A glutamate sits at the start of a helix in the target, a bacterial type III effector. A loop of mostly small residues leads up to it, and a patch of phenylalanines lies nearby. The binder that faces this site is a nanobody.

Target sequence: MPITTFINKVKTNQSVSFDDTMHIINEHYQYTPTTFSNGLGDNSVTNAAGSNEGSCKIFAFAQLNQLDQQHTLNLFGDFYHQDVLNDPDGNDHQNIRNFMQYGWEGIQFSETNSLRLK

Starting nanobody: EVQLVESGGGLVQPGGSLRLSCAASGFTFRYYDMGWFRQAPGQEREFVAWISSSGSGTYYSDSAKGRFTISRDNAKNTVYLQMNSLKPEDTGVYFCAKPKGIDSPRGGLVSWGQGTQVTVSS

Predicted complex (target, then binder):
Amino acid sequence: MPITTFINKVKTNQSVSFDDTMHIINEHYQYTPTTFSNGLGDNSVTNAAGSNEGSCKIFAFAQLNQLDQQHTLNLFGDFYHQDVLNDPDGNDHQNIRNFMQYGWEGIQFSETNSLRLK
Amino acid sequence: EVQLVESGGGLVQPGGSLRLSCAASGFTFRYYDMGWFRQAPGQEREFVAWISSSGSGTYYSDSAKGRFTISRDNAKNTVYLQMNSLKPEDTGVYFCAKPKGIDSPRGGLVSWGQGTQVTVSS
């Protein structure tokens, strides 16, 4: 599927799975592991390069394609819609939970080239 | 139900090698980073190695660097720890660890296996 077709699907609120998101990213981009932080102040978490690759890829892809906070959350599929939304007091999926609370203001990459078009 | 089953432990002389395996089930293995921790008698569990979901990123404790190699086979739902140049201080129970979420930071909350005993004695 072309990137533009997938982005239009996301922007029109059509359902996508986590597998759909990973397939599009891996099909079209060369990934370079990158350190990034998520959240603000004392609740900020740092993701060392090569850890939490799904979140790193999603936030980098969404930033490159200028997706807003909600469209970005939808890229996580059921990890967001089921695991996080059905358990608001949970302690799993910390990158999703921090992004819900702090949005794009809390996202900082150490390098700008996590994803490069093939 | 999440199940993590470690195997491959045993008794080995200093300088020897062991390969640990962890068979995972009850979750979509390929989405999750995985790790190895160990516990010596009377000590807290300590970090040994961590591997990203694709296998492309690896991290090691200072004591494991250069001697241990973490790897994974996503088709077999298995994570491995190759341990070389073993020392008596490597003795302990080795645990496979699954993070509680697909995007939990390394060293966050984890689910544990039952462990496999590694004993290095001269």

Every effect described here rests on a computed assessment of a predicted interface, so neither structures nor outcomes are measured. Numbering runs sequentially along each chain, not by an antibody scheme.

At the start, the nanobody's CDR1 loop lies against target Phe18, Asp19 and Phe79. CDR2 meets that glutamate, target Glu53, while CDR3 reaches target Asn52 and the region around His93. Each trial mutates the parent, meaning the best nanobody so far.

Trial 1 changes Arg30 to Tyr, Trp50 to Thr and Gly101 to Leu. Arg30 forms a salt bridge with target Asp19, Trp50 grazes target Ser51, and Gly101 brushes target Asp92 and His93. Is predicted binding up, down or flat?

Result: Down. The variant has no reliable pose, so its contacts are unknown. Losing the salt bridge or crowding the glycine's space could each contribute.

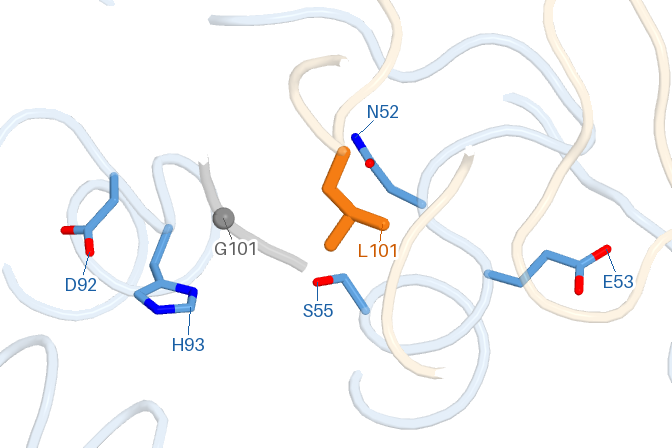
Gly101 to Leu, overlaid on the parent's pose, with the old residue gray, the new one orange and target residues, including Asp92 and His93, blue. Here and below, any dashes link polar atoms that lie close in one sampled model; the text counts only contacts that most of the models share.

Trial 2 changes Ser52 to Gln, Ile102 to His and Leu109 to Asn. Ser52 rests against target Glu53 and Leu109 against target Asn91. Ile102 contacts target Phe18 and Phe79, and its backbone hydrogen-bonds to target His93. Would you tag the prediction better, worse or tie?

Result: Worse, by a wide margin, with no dependable placement. A polar ring may suit the phenylalanine patch poorly, though the other mutations could share the blame.

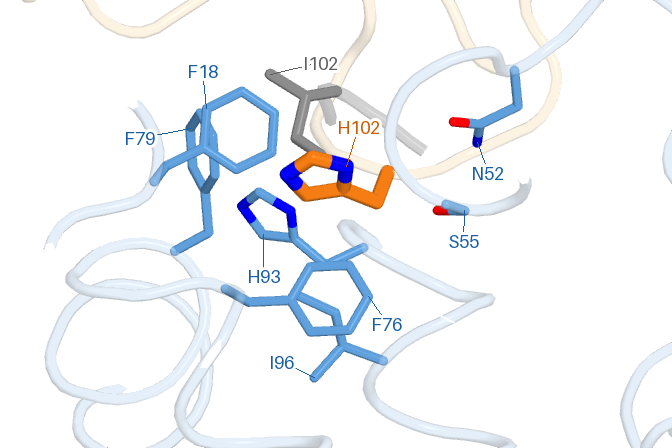
Ile102 to His among target Phe18, Phe76, Phe79 and His93.

Trial 3 changes Tyr31 to Lys, Ser54 to Leu and Asp103 to Ser. Tyr31 lies on target Phe18 and Phe79 and hydrogen-bonds to target Asp19. Ser54 bonds to target Glu53, and Asp103 to target Ser55, Asn95 and Ile96. Answer with up, down or flat: how does modelled binding respond?

Result: Down, steeply, and the pose is uncertain. Removing an aromatic contact and several hydrogen-bonding groups at once probably costs too much.

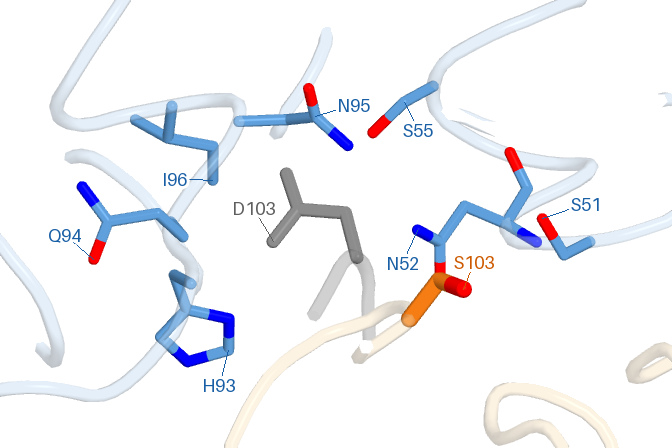
Asp103 to Ser, overlaid on the parent's pose, near target Ser55, Asn95 and Ile96.

Trial 4 changes Ile102 to Glu and Asp103 to Leu. The first faces the target's phenylalanines, the second its polar groups around Ser55. Might this variant be expected to bind more poorly?

Result: Yes, far poorer binding is expected, and no trustworthy pose emerges. The pair plausibly inverts the local chemistry, offering charge to a greasy patch and hydrocarbon to hydrogen-bond partners.

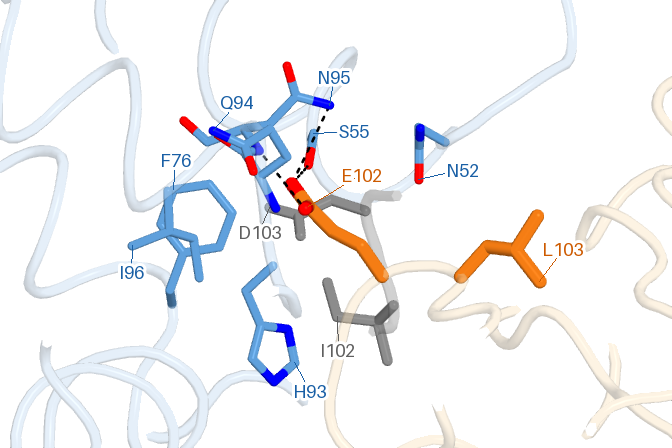
Ile102 to Glu and Asp103 to Leu near target Ser55, Phe76 and His93.

Trial 5 changes Tyr32 to Gly, Trp50 to Tyr and Ser56 to Arg. Tyr32 lightly touches target Phe79 and His93, Trp50 grazes target Ser51, and Ser56 hydrogen-bonds to target Glu53. Would these mutations likely compromise the binder's hold?

Result: Yes, the predicted hold is much weaker. The binder cannot be placed with confidence. Glycine may loosen CDR1, but its effect is not isolated.

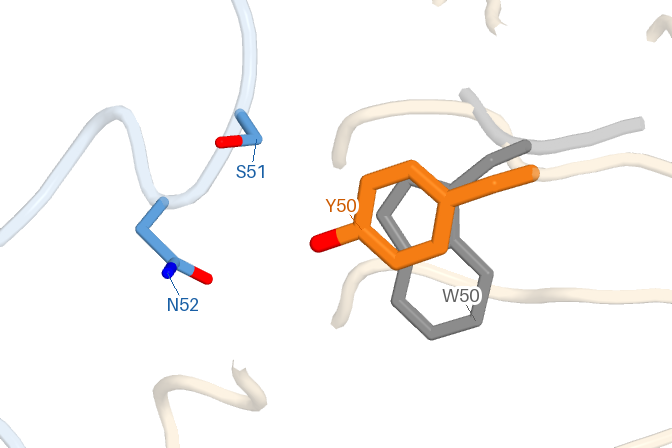
Trp50 to Tyr beside target Ser51 and Asn52.

Trial 6 changes Ser104 to Asn. The serine's backbone hydrogen-bonds to target Asn52. Is predicted binding preserved?

Result: Yes, essentially preserved. Asn104 bonds instead to the backbone of target His93 and Gln94, apparently an even trade. A tie leaves the parent in place.

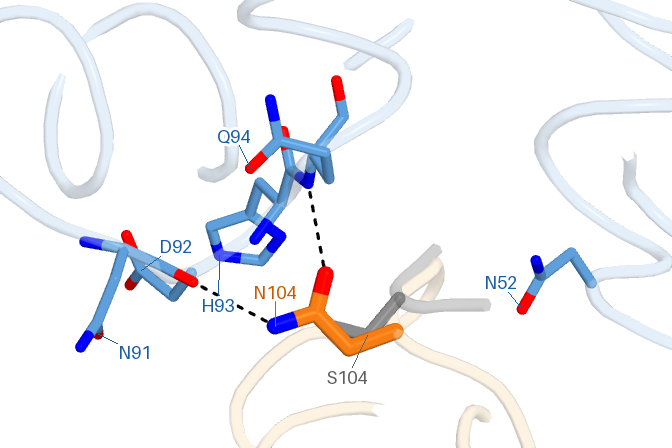
Ser104 to Asn with target Asn52, His93 and Gln94.

Trial 7 changes Ser54 to Tyr. Ser54 hydrogen-bonds to target Glu53 through both backbone and side chain. Up, down or flat for computed binding?

Result: Flat. Tyr54 leans on target Phe18 and Met22, and this packing may offset the lost bonds. The mutation is not kept.

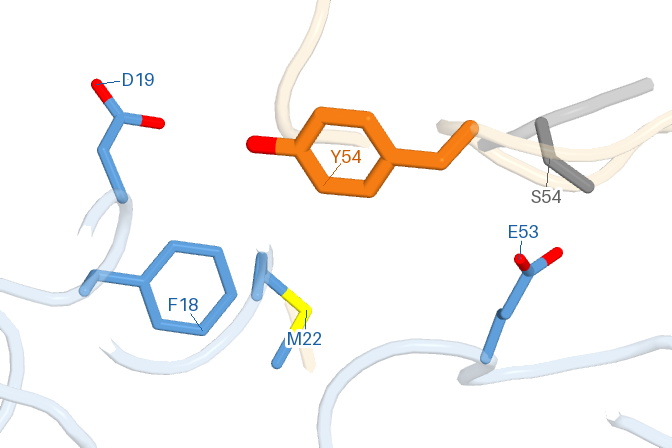
Ser54 to Tyr with target Phe18, Met22 and Glu53.

Trial 8 changes Arg30 to Ser, Asp33 to Glu and Gly107 to Phe. Arg30 pairs with target Asp19, while Asp33 touches target Ser51 and bonds to the backbone of target Asn52. Gly107 makes no lasting contact. Is the prediction better, worse or a tie?

Result: Worse, without a reliable pose. As in trial 1, the arginine of the salt bridge is removed, but again it is only one of three suspects.

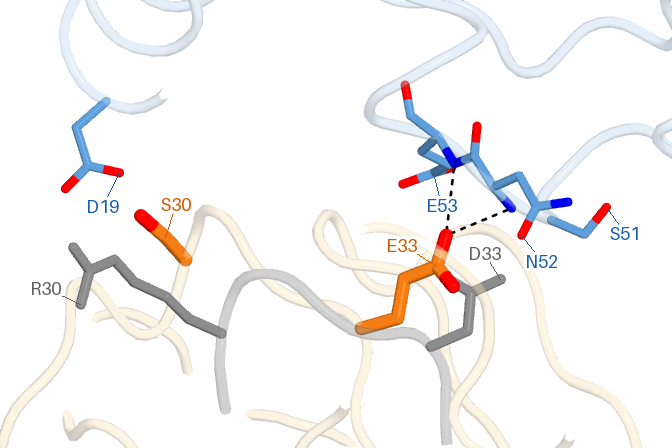
Asp33 to Glu and Arg30 to Ser with target Asp19, Ser51 and Asn52.

Trial 9 changes Tyr31 to Phe, Ser56 to Glu and Gly57 to Trp. Tyr31 contacts target Phe18 and Phe79 and bonds to target Asp19. Ser56 bonds to target Glu53, and Gly57 just reaches target Gly50. Does predicted binding go up, go down or stay flat?

Result: Up, and this variant becomes the parent. Phe31 keeps the packing without the hydrogen bond, and Trp57 covers target Pro33 and Gly50. Glu56 brings a like charge near target Glu53, which also loses its contact with binder Ser52. The tryptophan's broad face may outweigh these costs, although no single mutation can yet take the credit.

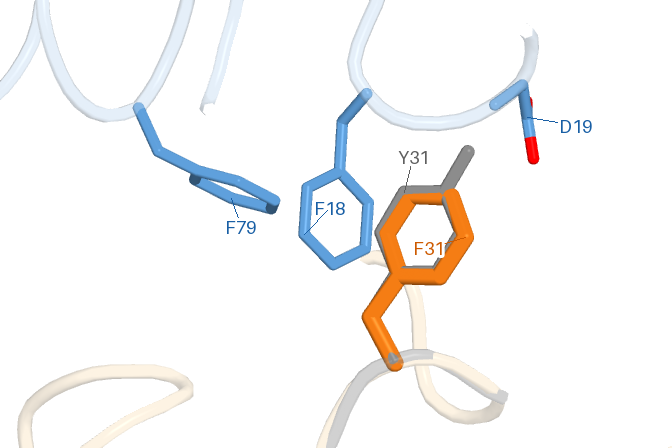
Tyr31 to Phe against target Phe18, Asp19 and Phe79.

Trial 10 changes Tyr32 to Phe. In this parent, Tyr32 rests on target Phe79. Might the variant be expected to bind more poorly?

Result: No; it is predicted to bind better, and it becomes the parent. Phe32 stays on target Phe79, while binder Ile102 loses contact with target Phe76 and binder Asp103 loses a backbone bond to target Asn52. These contacts do not explain the gain; perhaps a ring without a hydroxyl is easier to bury.

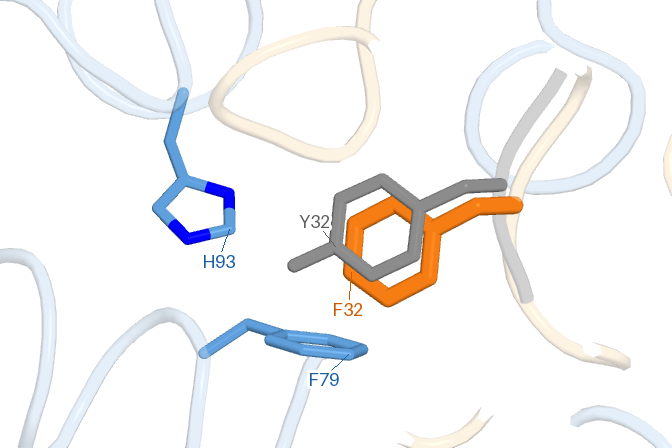
Tyr32 to Phe beside target Phe79 and His93.

Trial 11 changes Asp33 to Glu alone. Asp33 bonds to the backbone of target Asn52, close to the like charge of target Glu53. Would the longer acid likely compromise the hold?

Result: Yes, the modelled hold weakens. Glu33 touches target Ser51 and bonds to the backbone of target Asn52 and Glu53, and binder Ile102 regains target Phe76. The added contacts leave the decline unexplained, though the extra length may fit awkwardly in this pose.

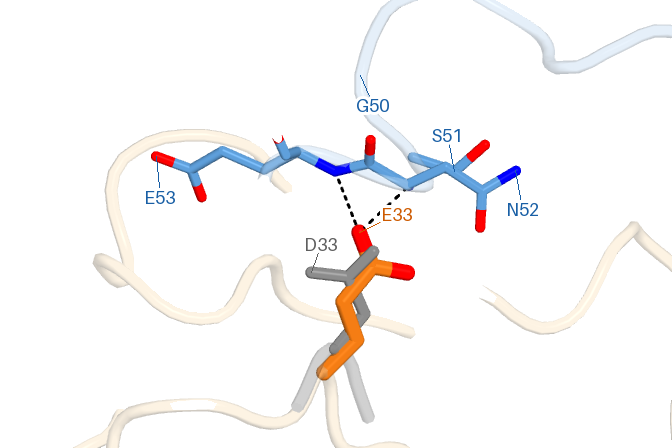
Asp33 to Glu beside target Ser51, Asn52 and Glu53.

Trial 12 changes Trp57 to Asp. The tryptophan lies across target Pro33, Gly50 and Glu53. Is binding preserved in the prediction?

Result: No, it is greatly reduced. Asp57 still meets target Pro33 and Gly50, but no longer Glu53. A small acid likely buries less surface and adds negative charge to an already acidic neighborhood.

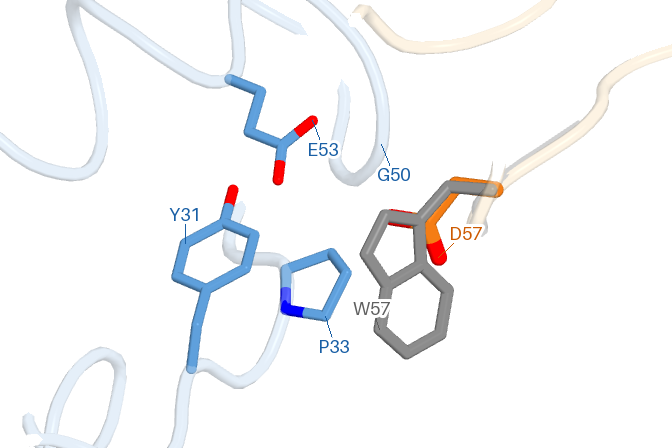
Trp57 to Asp with target Tyr31, Pro33, Gly50 and Glu53.

Trial 13 changes Ser53 to Arg. The binder's serine hydrogen-bonds to target Glu53. Up, down or flat for predicted binding?

Result: Down, sharply. Arg53 presses against target Met22 and Glu53 without forming a salt bridge, and comes near the positive target Lys57. Repulsion and the lost hydrogen bond are likely causes, so check an acid's neighbors before offering it a base.

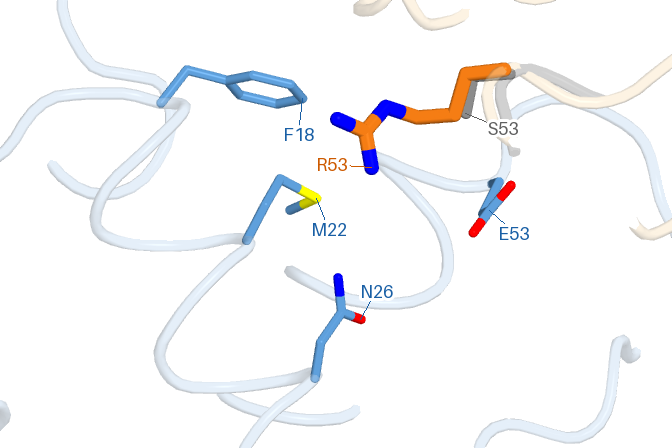
Ser53 to Arg near target Met22, Asn26 and Glu53.

Trial 14 changes Ser54 to Asp and Gly101 to Val. Ser54 bonds to target Glu53, and Gly101 skims target His93. Which tag fits the prediction: better, worse or tie?

Result: Worse, by far, with no settled pose. Position 54 tolerates tyrosine in trial 7, so merely losing serine seems a weak explanation. Repulsion from target Glu53 or crowding by the valine is more plausible.

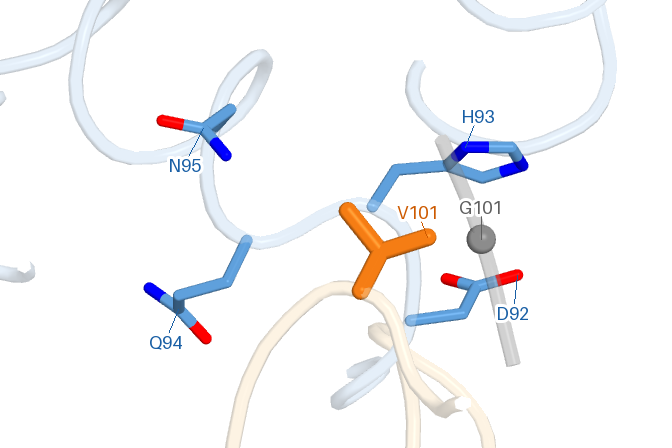
Gly101 to Val, overlaid on the parent's pose, near target Asp92 and His93.

Trial 15 changes Phe31 to Leu. Phe31 sits against target Phe18, Asp19 and Phe79. Answer with up, down or flat: what happens to computed binding?

Result: Down, by a lot. Leu31 keeps both phenylalanine contacts but loses target Asp19. Hydrophobicity alone seems insufficient, and the ring's reach and flat shape probably matter.

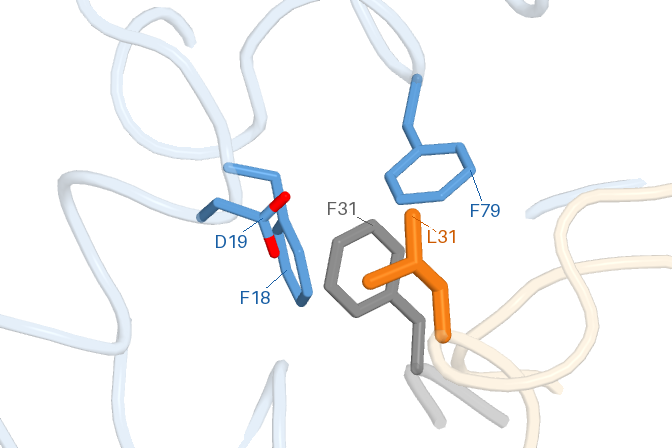
Phe31 to Leu against target Phe18, Asp19 and Phe79.

Trial 16 changes Trp50 to Arg and Trp57 to Val. Trp50 rests on target Ser51, and Trp57 on target Pro33, Gly50 and Glu53. Might poorer binding be expected?

Result: Yes, poorer binding is expected. Arg50 hydrogen-bonds to target Ser51, and Val57 keeps only target Pro33 and Gly50. The loss of broad aromatic surfaces is a reasonable explanation, but the two effects cannot be separated.

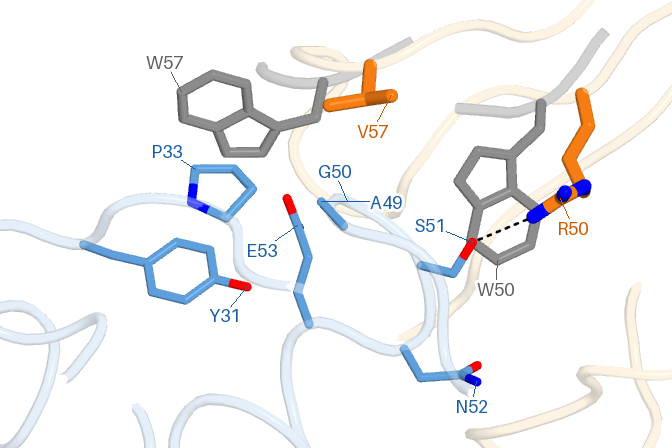
Trp57 to Val and Trp50 to Arg with target Pro33, Gly50, Ser51 and Glu53.

Trial 17 changes Phe31 to His and Leu109 to Asp. Phe31 contacts target Phe18, Asp19 and Phe79, and Leu109 contacts target Asn91. Would the pair likely compromise the hold?

Result: Yes, severely, according to the prediction. His31 keeps the phenylalanine contacts and bonds to target Asp19, while Asp109 scarcely reaches target Asn91. The new bond apparently cannot repay the cost of making two hydrophobic positions polar.

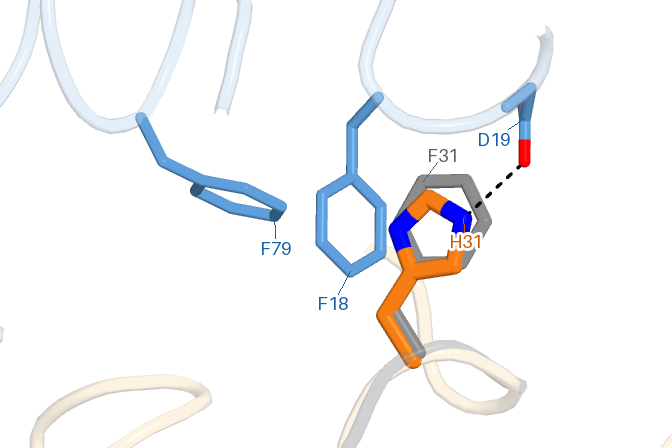
Phe31 to His against target Phe18, Asp19 and Phe79.

Trial 18 changes Asp33 to Glu and Pro105 to Leu. Asp33 bonds to the backbone of target Asn52, and Pro105 has no consistent contact in this parent. Is predicted binding preserved?

Result: Preserved and greatly improved, giving a new parent with a shifted pose. Glu33 nestles against target Asn52 and Glu53 and bonds to their backbones despite the nearby like charge. Leu105 makes a backbone-to-backbone hydrogen bond with target Ser51. Proline lacks a backbone NH and restricts a loop, so replacing it may permit both this bond and a pose that suits Glu33.

CDR1 moves too. Binder Phe31 leaves target Phe18 and Phe79 for Met22 and His23, and target Asp19 trades its salt bridge with binder Arg30 for a hydrogen bond with binder Thr28.

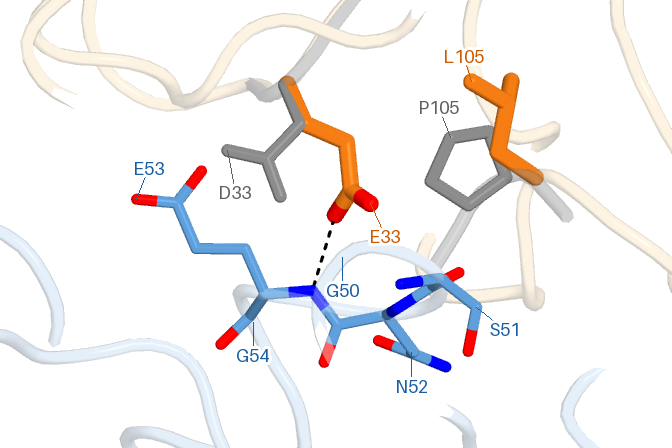
Asp33 to Glu and Pro105 to Leu, with the old binder overlaid on the new pose, near target Ser51, Asn52 and Glu53.

Trial 19 changes Glu33 to Asp while keeping Leu105. Glu33 holds the backbone of target Asn52 and Glu53. Up, down or flat for modelled binding?

Result: Down, heavily. Asp33 only brushes target Gly50, Ser51 and Asn52, the pose shifts, and CDR1 resumes its earlier contacts. The shorter acid probably cannot anchor the new arrangement. Read alongside trial 11, this shows that Glu33 hurts the prediction with Pro105 but helps it with Leu105.

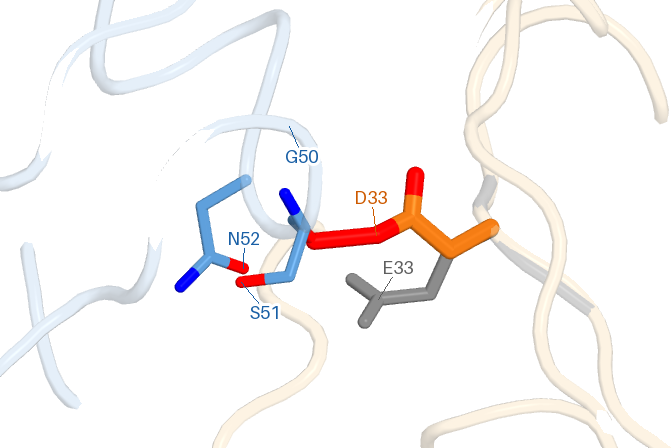
Glu33 to Asp, with the old binder overlaid on the new pose, near target Gly50, Ser51 and Asn52.

The best design overall comes from trial 18 and is predicted to bind far better than the start, with a confidently modelled interface. It carries Tyr31 to Phe, Tyr32 to Phe, Asp33 to Glu, Ser56 to Glu, Gly57 to Trp and Pro105 to Leu.

Final nanobody: EVQLVESGGGLVQPGGSLRLSCAASGFTFRFFEMGWFRQAPGQEREFVAWISSSGEWTYYSDSAKGRFTISRDNAKNTVYLQMNSLKPEDTGVYFCAKPKGIDSLRGGLVSWGQGTQVTVSS

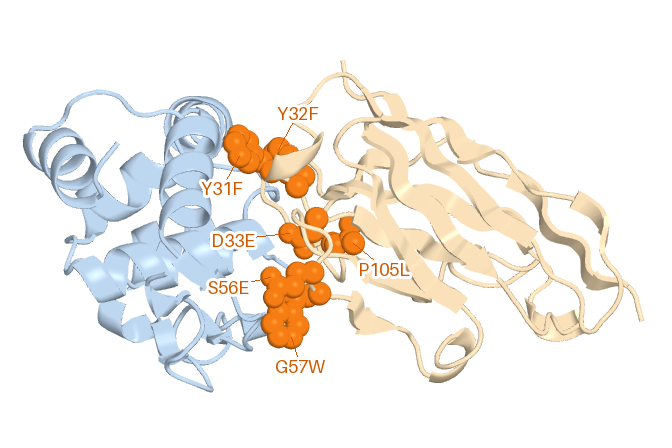
The whole final complex, with the target pale blue, the binder pale orange and side chains that differ from the start as orange spheres.

Against this target, the predictions favor hydrophobic packing combined with hydrogen bonds to the target's backbone. Phenylalanine suits binder position 31, against target Asp19, Met22 and His23, and position 32, against target Phe18 and Phe79. Binder Ile102 fills the patch formed by target Phe18, Phe76 and Phe79, although it is never mutated alone. A large aromatic at binder position 57 covers target Tyr31 through Pro33, with binder Trp50 and Tyr59 alongside.

Along target Ser51 to Glu53, the predictions favor a small hydrogen-bonding serine at binder position 53, and glutamate at 33 together with leucine at 105. Binder Asp103, Ser104 and Arg106 add further bonds to the target's backbone, whereas Glu56 is carried along with no evidence of its own benefit. The predictions argue against leucine at 31, arginine at 53, a small acid at 57 and, less certainly, polar replacements at 102. They also argue against choosing positions 33 and 105 independently, since the preferred acid at one depends on the residue at the other.